# Single substitutions in a minibinder against a Vibrio DUF3293 protein

The starting design was an 81-residue minibinder, modelled with its first and fourth helices lying against a DUF3293 domain-containing protein from Vibrio.

Target sequence: MNIDSQLWAAYSDPYFRFSDEYSCDSFAIITAWNPSSHLLPKDENKRKNQQLSQEINHNYSVEVLVGDKTFSWVEESFAVEMSESHAIWLARKFGQNAIYFVEGEMLYLISCLEDNTKLALGDWRIRCR

Starting design: MSEVARKMRRLVANHADEIRDALLGEDGDGEDDVRSFFAVLGTDEDPAEGRAVAIVRANLDKFKKRNPFLYVNFRRILAMQ

Structure prediction before any mutation:
């Protein structure tokens, strides 16, 4: 099963707005919003993120908005210190098709589906707004 | 009310600003479609559903370019017909 090509293209050009300073050698960016890319009401998405937040409350994390260059679409997300494999497992639990993972300076887009795609997107900090 | 109409109204109720922005377009050339779409979905009349569907179908390329999440979700709704 593949991620829709238009969604993958959008995921491949992300921009981030961190709620606070975040310093971590490796971390994931994950959300519980819009499982399976079904657009949900904002209050339902907030409730799903509350559930995700409880799962990561022992981790070093901050809130981050993920969206396109103008933030014309956004998803409320978390940057969280977590292994790549654990982040994929958790994202799948919340019905997510993909995650971001930062290792050193490099940002990756990682499919949570069976296609096992991992795409390098360059330095994550140049996408921060 | 049909399932298509029900799902479309729900999507609009939750994402009106994003839908308006996408329909309007870069140059604001979609102003008539914005007005018609939201007027049509403000009523429960049967012809309103067909007109709303027609506006979405005519603007699928705009959604695809400007908001791929809306594009995918409208395509899912239209596939229910």
């Amino acid at each position: 099963m593949n991620i829709d090509s238009q969604l993958w293209a959008a995921y491949s050009d992300p921009y981030f707005r961190f709620s606070d300073e975040y310093s971590c050698d490796s971390f994931a960016i994950i959300t519980a919003w819009n499982p399976s890319s079904h657009l949900l009401p904002k209050d339902e998405n907030k409730r799903k993120n509350q559930q995700l937040s409880q799962e990561i409350n022992h981790n070093y994390s901050v809130e981050v908005l993920v969206g396109d260059k103008t933030f014309s679409w956004v998803e409320e997300s978390f940057a969280v210190e977590m292994s790549e494999s654990h982040a994929i497992w958790l994202a799948r639990k919340f019905g997510q098709n993909a995650i971001y993972f930062v290792e050193g300076e490099m940002l990756y887009l990682i499919s949570c589906l069976e296609d096992n795609t991992k795409l390098a997107l360059g330095d994550w900090r140049i996408r921060c707004r | 009310m049909s399932e298509v109409a029900r799902k479309m109204r729900r999507l609009v109720a939750n994402h009106a600003d994003e839908i308006r922005d996408a329909l309007l377009g870069e140059d604001g050339d979609g102003e008539d479609d914005v007005r018609s779409f939201f007027a049509v979905l403000g009523t429960d009349e049967d012809p309103a559903e067909g007109r709303a569907v027609a506006i979405v179908r005519a603007n699928l390329d705009k959604f695809k370019k400007r908001n791929p999440f809306l594009y995918v979700n409208f395509r899912r709704i239209l596939a229910m017909q």

On binder helix 1, L11 and H15 rested against the target's loop residue L39, H15 hydrogen-bonded to the backbone of target L40, and N14 touched target P41. On helix 4, F69 lay among target L7, Y11, L39 and W73, while N73 and R76 hydrogen-bonded to the target loop from S36 to L39. Binder K64, P68, Y71 and V72 covered the target's N-terminal stretch from D4 to A10.

All structures, and all verdicts on whether a substitution strengthened, weakened or maintained binding, came from computation rather than measurement. Each step compared one substitution with the parent sequence, meaning the best design up to that point.

## Step 1: L11Q

L11Q, in binder helix 1, scored below the parent sequence and was not kept. The leucine had rested against target L39, and with glutamine there the model could not place the binder with confidence. A polar amide was probably a poor partner for that hydrophobic target side chain.

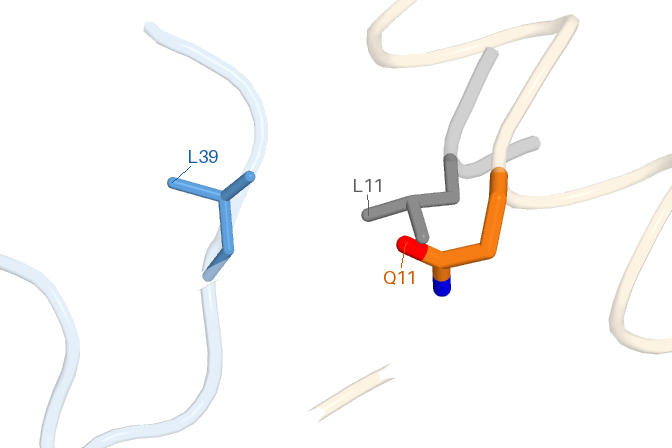
L11Q beside target L39, with the old side chain in gray, the new one in orange and the target residue in blue. Only one of the repeated predictions is pictured each time, with dashes for its possible hydrogen bonds; the text counts only contacts that most of the models share.

## Step 2: L70Y

L70Y, in helix 4, came out about level in the prediction, so the parent sequence was unchanged. Tyrosine lay against target L39 just as leucine had. The position apparently had room for a ring, but the larger side chain found no new partner.

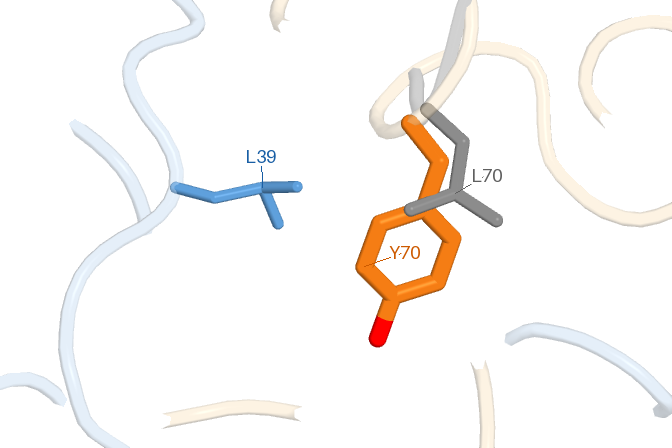
L70Y shown with target L39.

## Step 3: R76D

R76D, further along helix 4, left predicted binding about the same and was not adopted. Arginine had hydrogen-bonded to the backbone of target S36 and S37, and had both bonded to and leaned on target H38. The much shorter aspartate made no lasting contact with the target. The contacts did not explain why this loss was tolerated.

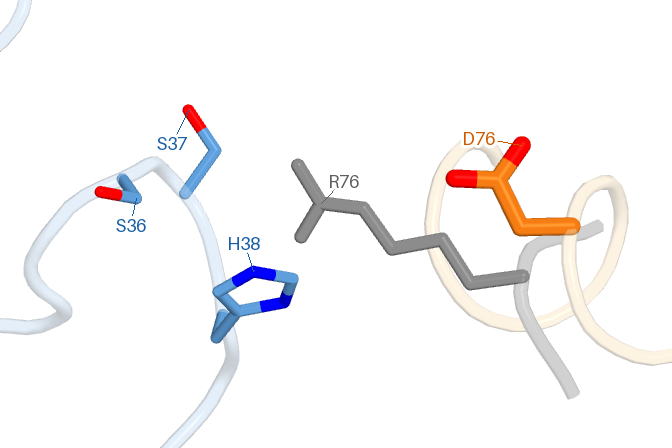
R76D shown with target S36, S37 and H38.

## Step 4: V72R

The helix 4 substitution V72R was predicted to destabilize the complex and was dropped. Valine had fitted against target D4 and L7, whereas the variant had no reliable placement. Although arginine could in principle pair with D4, its length and charge may have been hard to accommodate beside L7.

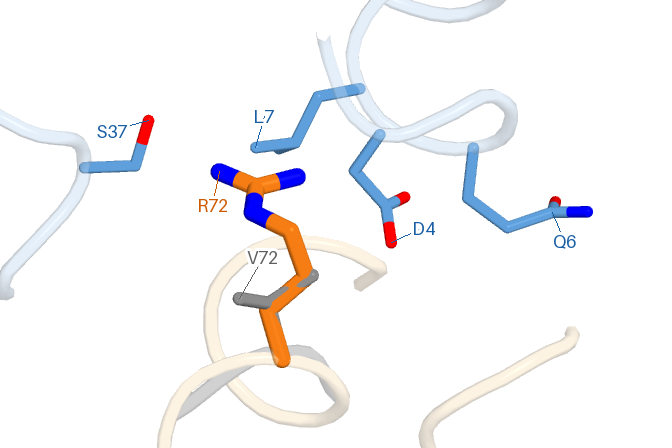
V72R, with the variant laid onto the earlier design's pose, near target D4, Q6, L7 and S37.

## Step 5: H15Y

H15Y, in helix 1, came out ahead in the prediction and entered the parent sequence. Tyrosine preserved the histidine's contact with target L39 and its hydrogen bond to the L40 backbone, and it also lay against L40 and K42. One helical turn away, binder E18 gained a salt bridge with target K42. The larger ring plausibly covered more of this surface, including the nonpolar stem of the lysine.

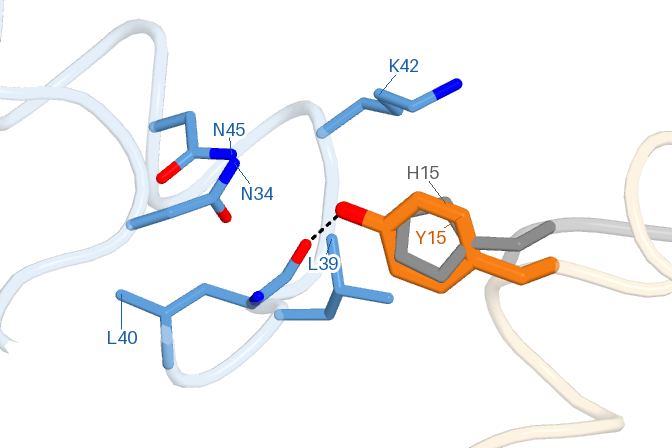
H15Y shown with target N34, L39, L40, K42 and N45.

## Step 6: N73M

With N73M in helix 4, the binder was far less likely to bind, by the model, and asparagine was retained. N73 had hydrogen-bonded to the backbone of target S37 and L39 while resting against L39. The methionine variant yielded no trustworthy complex. Its side chain lacked the amide that can pair with exposed loop backbone, which probably left those target groups unsatisfied.

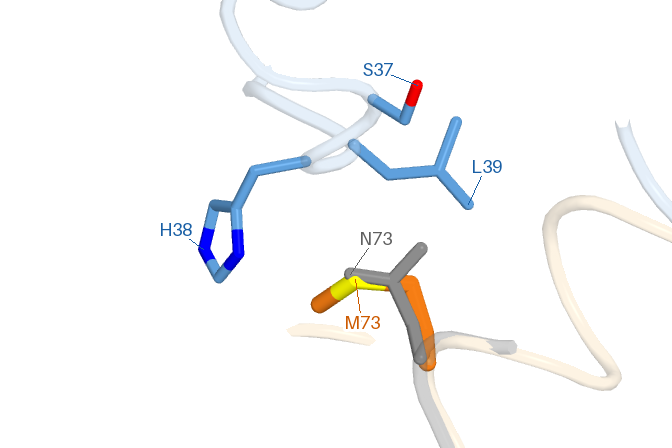
N73M shown with target S37, H38 and L39.

## Step 7: R76Q

R76Q came out behind the parent sequence in the prediction and was set aside. Arginine had hydrogen-bonded to target H38 and the backbone of S36 and S37, while glutamine only grazed H38. Reduced reach may have contributed, although aspartate had shed these bonds without evident cost in step 3. The parent sequence now carried Y15, so the value of R76 may have depended on the rest of the interface.

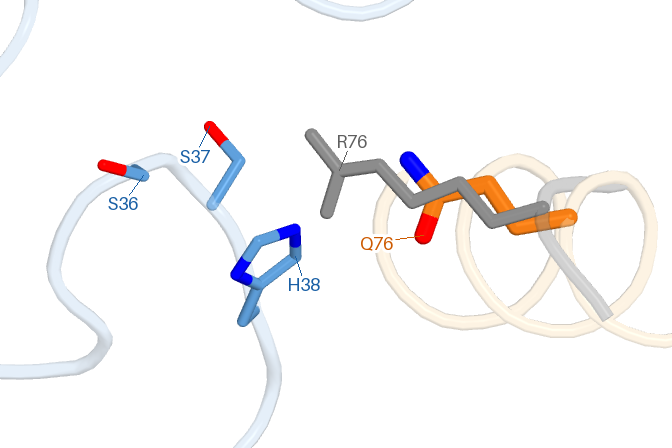
R76Q shown with target S36, S37 and H38.

## Step 8: N73H

N73H scored far below the parent sequence and was discarded. In place of the asparagine's bonds to the backbone of target S37 and L39, the model offered only an uncertain arrangement of the two proteins. Histidine can form hydrogen bonds, so this result and N73M together suggested that the site required the size and geometry of asparagine as well as its polarity.

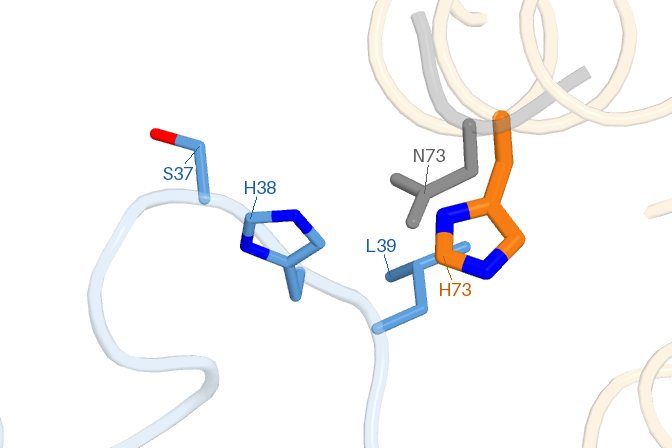
N73H shown with target S37, H38 and L39.

## Step 9: P68W

P68W, near the start of helix 4, was predicted to destabilize the complex severely and was not kept. Proline had sat against target A10, and the tryptophan variant could not be positioned with any certainty. The indole may have been too bulky for this close approach, and proline's ability to define the start of a helix was also lost.

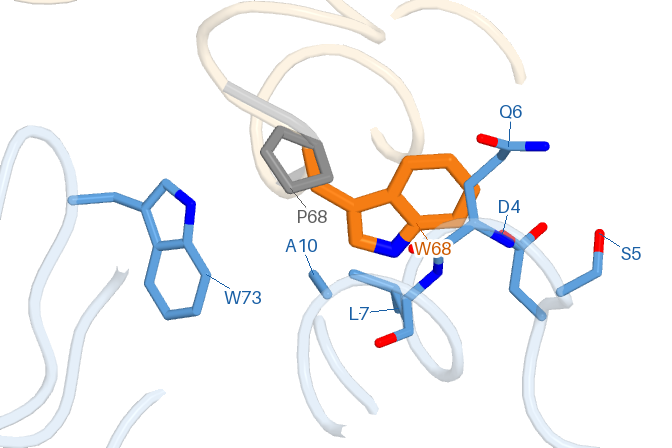
P68W, with the variant laid onto the earlier design's pose, near target D4, S5, Q6, L7, A10 and W73.

## Step 10: D21R

D21R, in helix 1, scored above the parent sequence and was carried forward with H15Y. Aspartate had made no persistent contact with the target, and arginine just reached target S72. The longer side chain may have extended the edge of the interface, or the reversed charge may have helped, but so light a touch was at best a partial explanation.

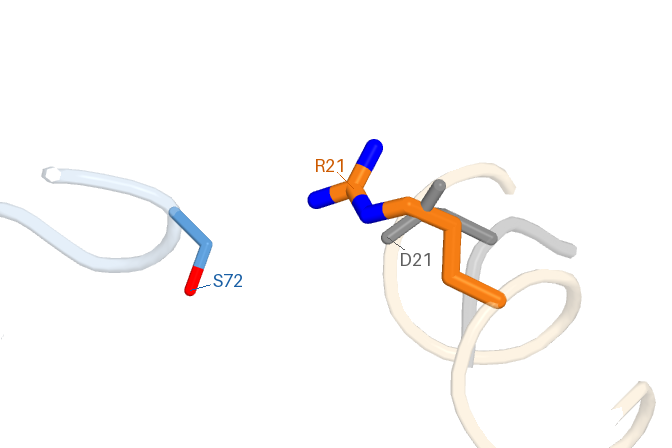
D21R shown with target S72.

## Step 11: D61E

D61E, in helix 3, made the design more likely to bind, by the model, and joined H15Y and D21R in the parent sequence. Neither aspartate nor glutamate had a steady partner on the target. Elsewhere, binder Y15 gained hydrogen bonds to target N34 and N45, and binder V72 lost contact with target D4. The benefit was presumably indirect, perhaps through a small shift in how the binder sat.

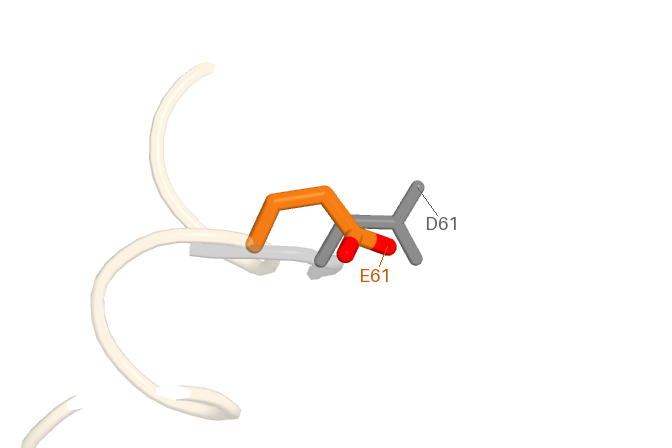
D61E, with no target residue close enough to be drawn.

## Step 12: R76E

R76E came out far behind in the prediction, and arginine stayed. Glutamate kept a hydrogen bond to target H38 but none to the backbone of S36 or S37. Binder Y15 also lost its bonds to target N34 and N45, and a new salt bridge between binder R75 and target D4 did not compensate. A carboxylate cannot donate hydrogen bonds to backbone carbonyls as arginine can. Given the neutral result of R76D, however, that ability seemed to matter only in the later parent sequences.

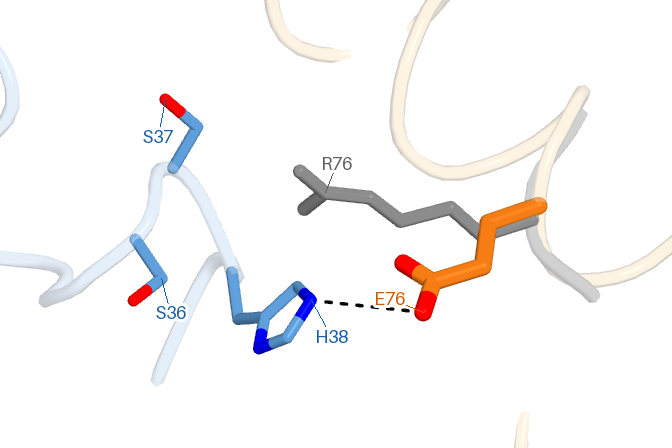
R76E shown with target S36, S37 and H38.

## Step 13: P68Y

The P68Y variant scored far below the parent sequence and was rejected. Proline by now rested against target Q6. Tyrosine spread over target D4, Q6 and L7 and hydrogen-bonded to D4 and Q6, but binder K64 and Y71 both lost their hold on Q6. As with tryptophan, a large ring appeared to disturb the local fit, even though it made contacts of its own.

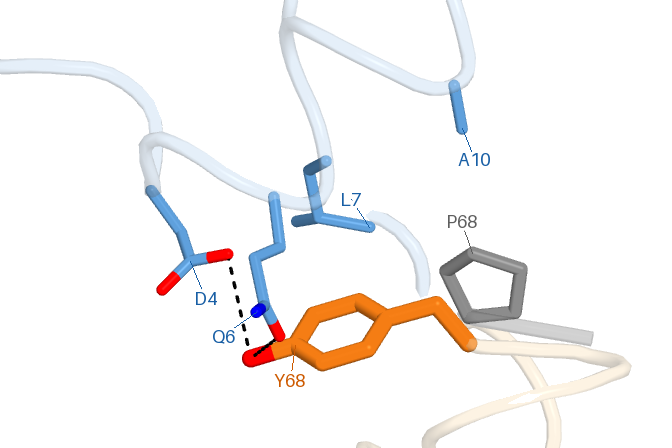
P68Y shown with target D4, Q6, L7 and A10.

## Step 14: Y15E

Y15E was predicted to destabilize the complex greatly and was not adopted. Glutamate still touched target L39 and formed a salt bridge with K42, but the tyrosine's hydrogen bonds to N34, N45 and the L40 backbone disappeared. Binder E18 lost its own bridge to K42, and binder R21 lost a hydrogen bond it had by then formed with the backbone of target S72. The new charge pair thus seemed merely to replace an existing one, at the cost of the ring.

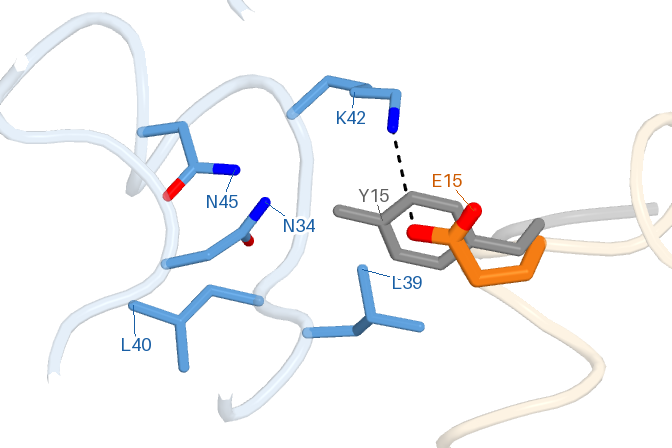
Y15E shown with target N34, L39, L40, K42 and N45.

## Step 15: Y15N

By the model, Y15N left the binder far less likely to bind, and it was dropped. Asparagine only brushed target L39 and K42 and reproduced none of the tyrosine's hydrogen bonds. New contacts of binder N67, L70 and V72 with target W73, L39 and D4, respectively, did not offset this. The amide was probably too short to span the site.

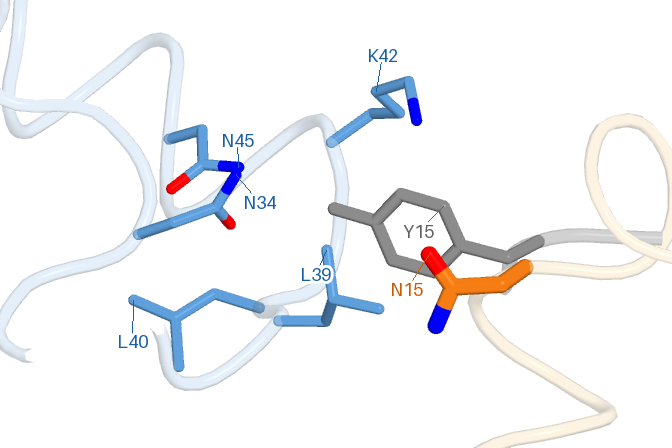
Y15N shown with target N34, L39, L40, K42 and N45.

## Step 16: Y15F

Y15F fell far behind in the prediction, so tyrosine was retained. Phenylalanine still lay against target L39 and L40, but lost the contact with K42 and the hydrogen bonds to N34, N45 and the L40 backbone. Binder N14, E18 and F69 also parted from target P41, K42 and A10, respectively. Because the substitution removed only a hydroxyl, it pointed to that group as an important part of the tyrosine's fit.

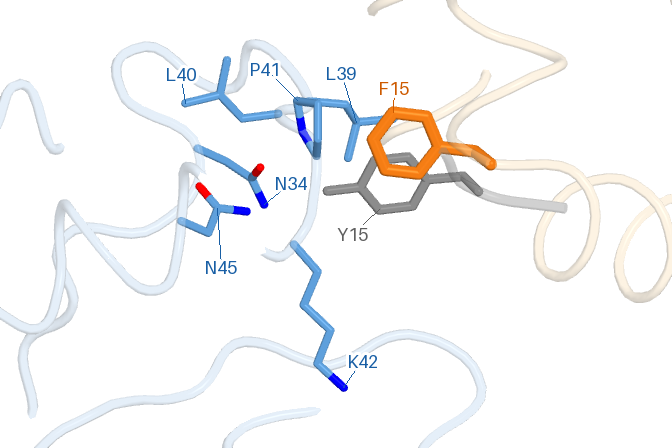
Y15F shown with target N34, L39, L40, P41, K42 and N45.

## Step 17: K7A

K7A, in helix 1, scored far below the parent sequence and was discarded. Neither lysine nor alanine was in regular contact with the target. Binder Y15 lost its bond to target N34, while binder P68 gained contact with target A10 and binder R75 paired with target D4. These modest shifts did not account for so large an effect.

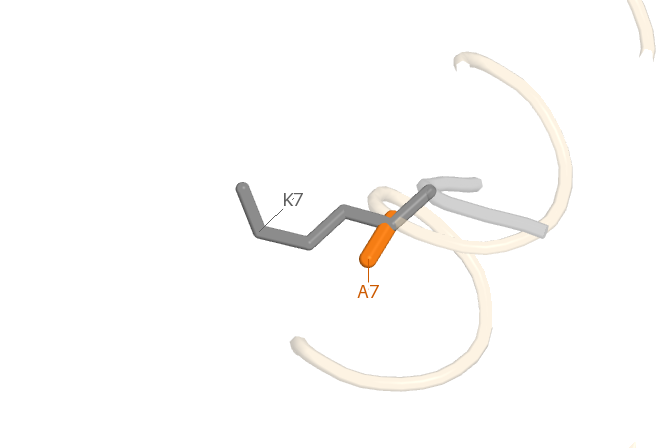
K7A, with no target residue near enough to appear.

## Step 18: P47A

P47A, in a binder loop, came out behind in the prediction and was not kept. Neither residue engaged the target. Binder V72 and R75 gained contacts with target D4, but binder Y15 lost its bonds to target N34 and N45. Proline may have stiffened the loop and helped position the helices, although the contacts could not establish this.

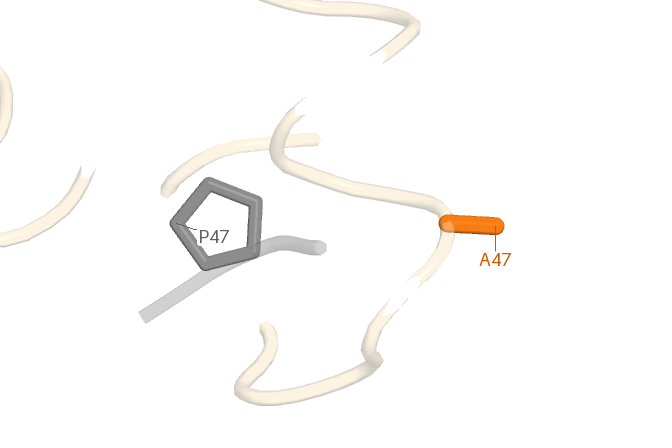
P47A, with the old binder laid onto the new pose and no target residue close enough to be drawn.

## The final design: H15Y/D21R/D61E

The best design overall carried H15Y/D21R/D61E. It scored far above the starting design, and its interface was predicted with confidence.

Final sequence: MSEVARKMRRLVANYADEIRRALLGEDGDGEDDVRSFFAVLGTDEDPAEGRAVAIVRANLEKFKKRNPFLYVNFRRILAMQ

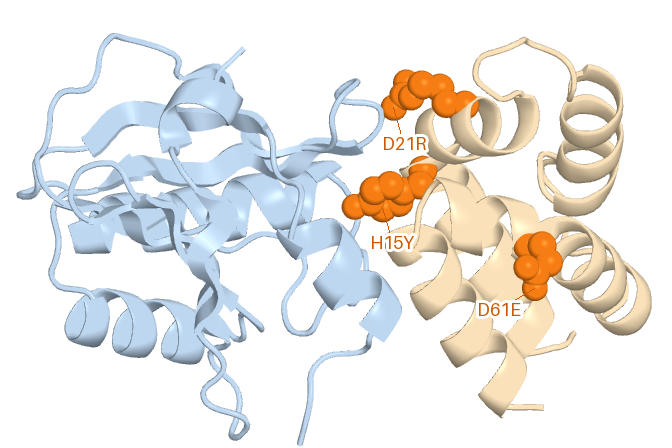
The whole final complex, with the target in pale blue, the binder in pale orange and the side chains of H15Y/D21R/D61E as orange spheres.

## What the predictions favored

The predictions favored a binder that gripped the target loop from S36 to P41 with both hydrophobic contact and backbone hydrogen bonds. Binder position 15 did best as tyrosine, with its ring against target L39, L40 and K42 and hydrogen bonds to N34, N45 and the L40 backbone. Position 73 called for asparagine, whose compact amide appeared to match the backbone of target S37 and L39. Position 76 favored arginine, reaching target S36 to H38, although aspartate was tolerated in the starting design.

Around these residues, the model preferred nonpolar side chains of modest size: leucine at 11, proline at 68 and valine at 72. Position 70 accepted leucine or tyrosine. Binder F69 lay among target L7, A10, Y11 and W73, and binder E18 paired with target K42, but neither was varied. Arginine at 21, beside target S72, and glutamate at 61 were each preferred to aspartate.

The changes to avoid, by the model, were large rings at 68, glutamine at 11, arginine at 72, methionine or histidine at 73, glutamine or glutamate at 76, and loss of the ring or hydroxyl at 15. Binder K7 and P47 were also better left in place, since a residue with no steady target contact could still influence predicted binding.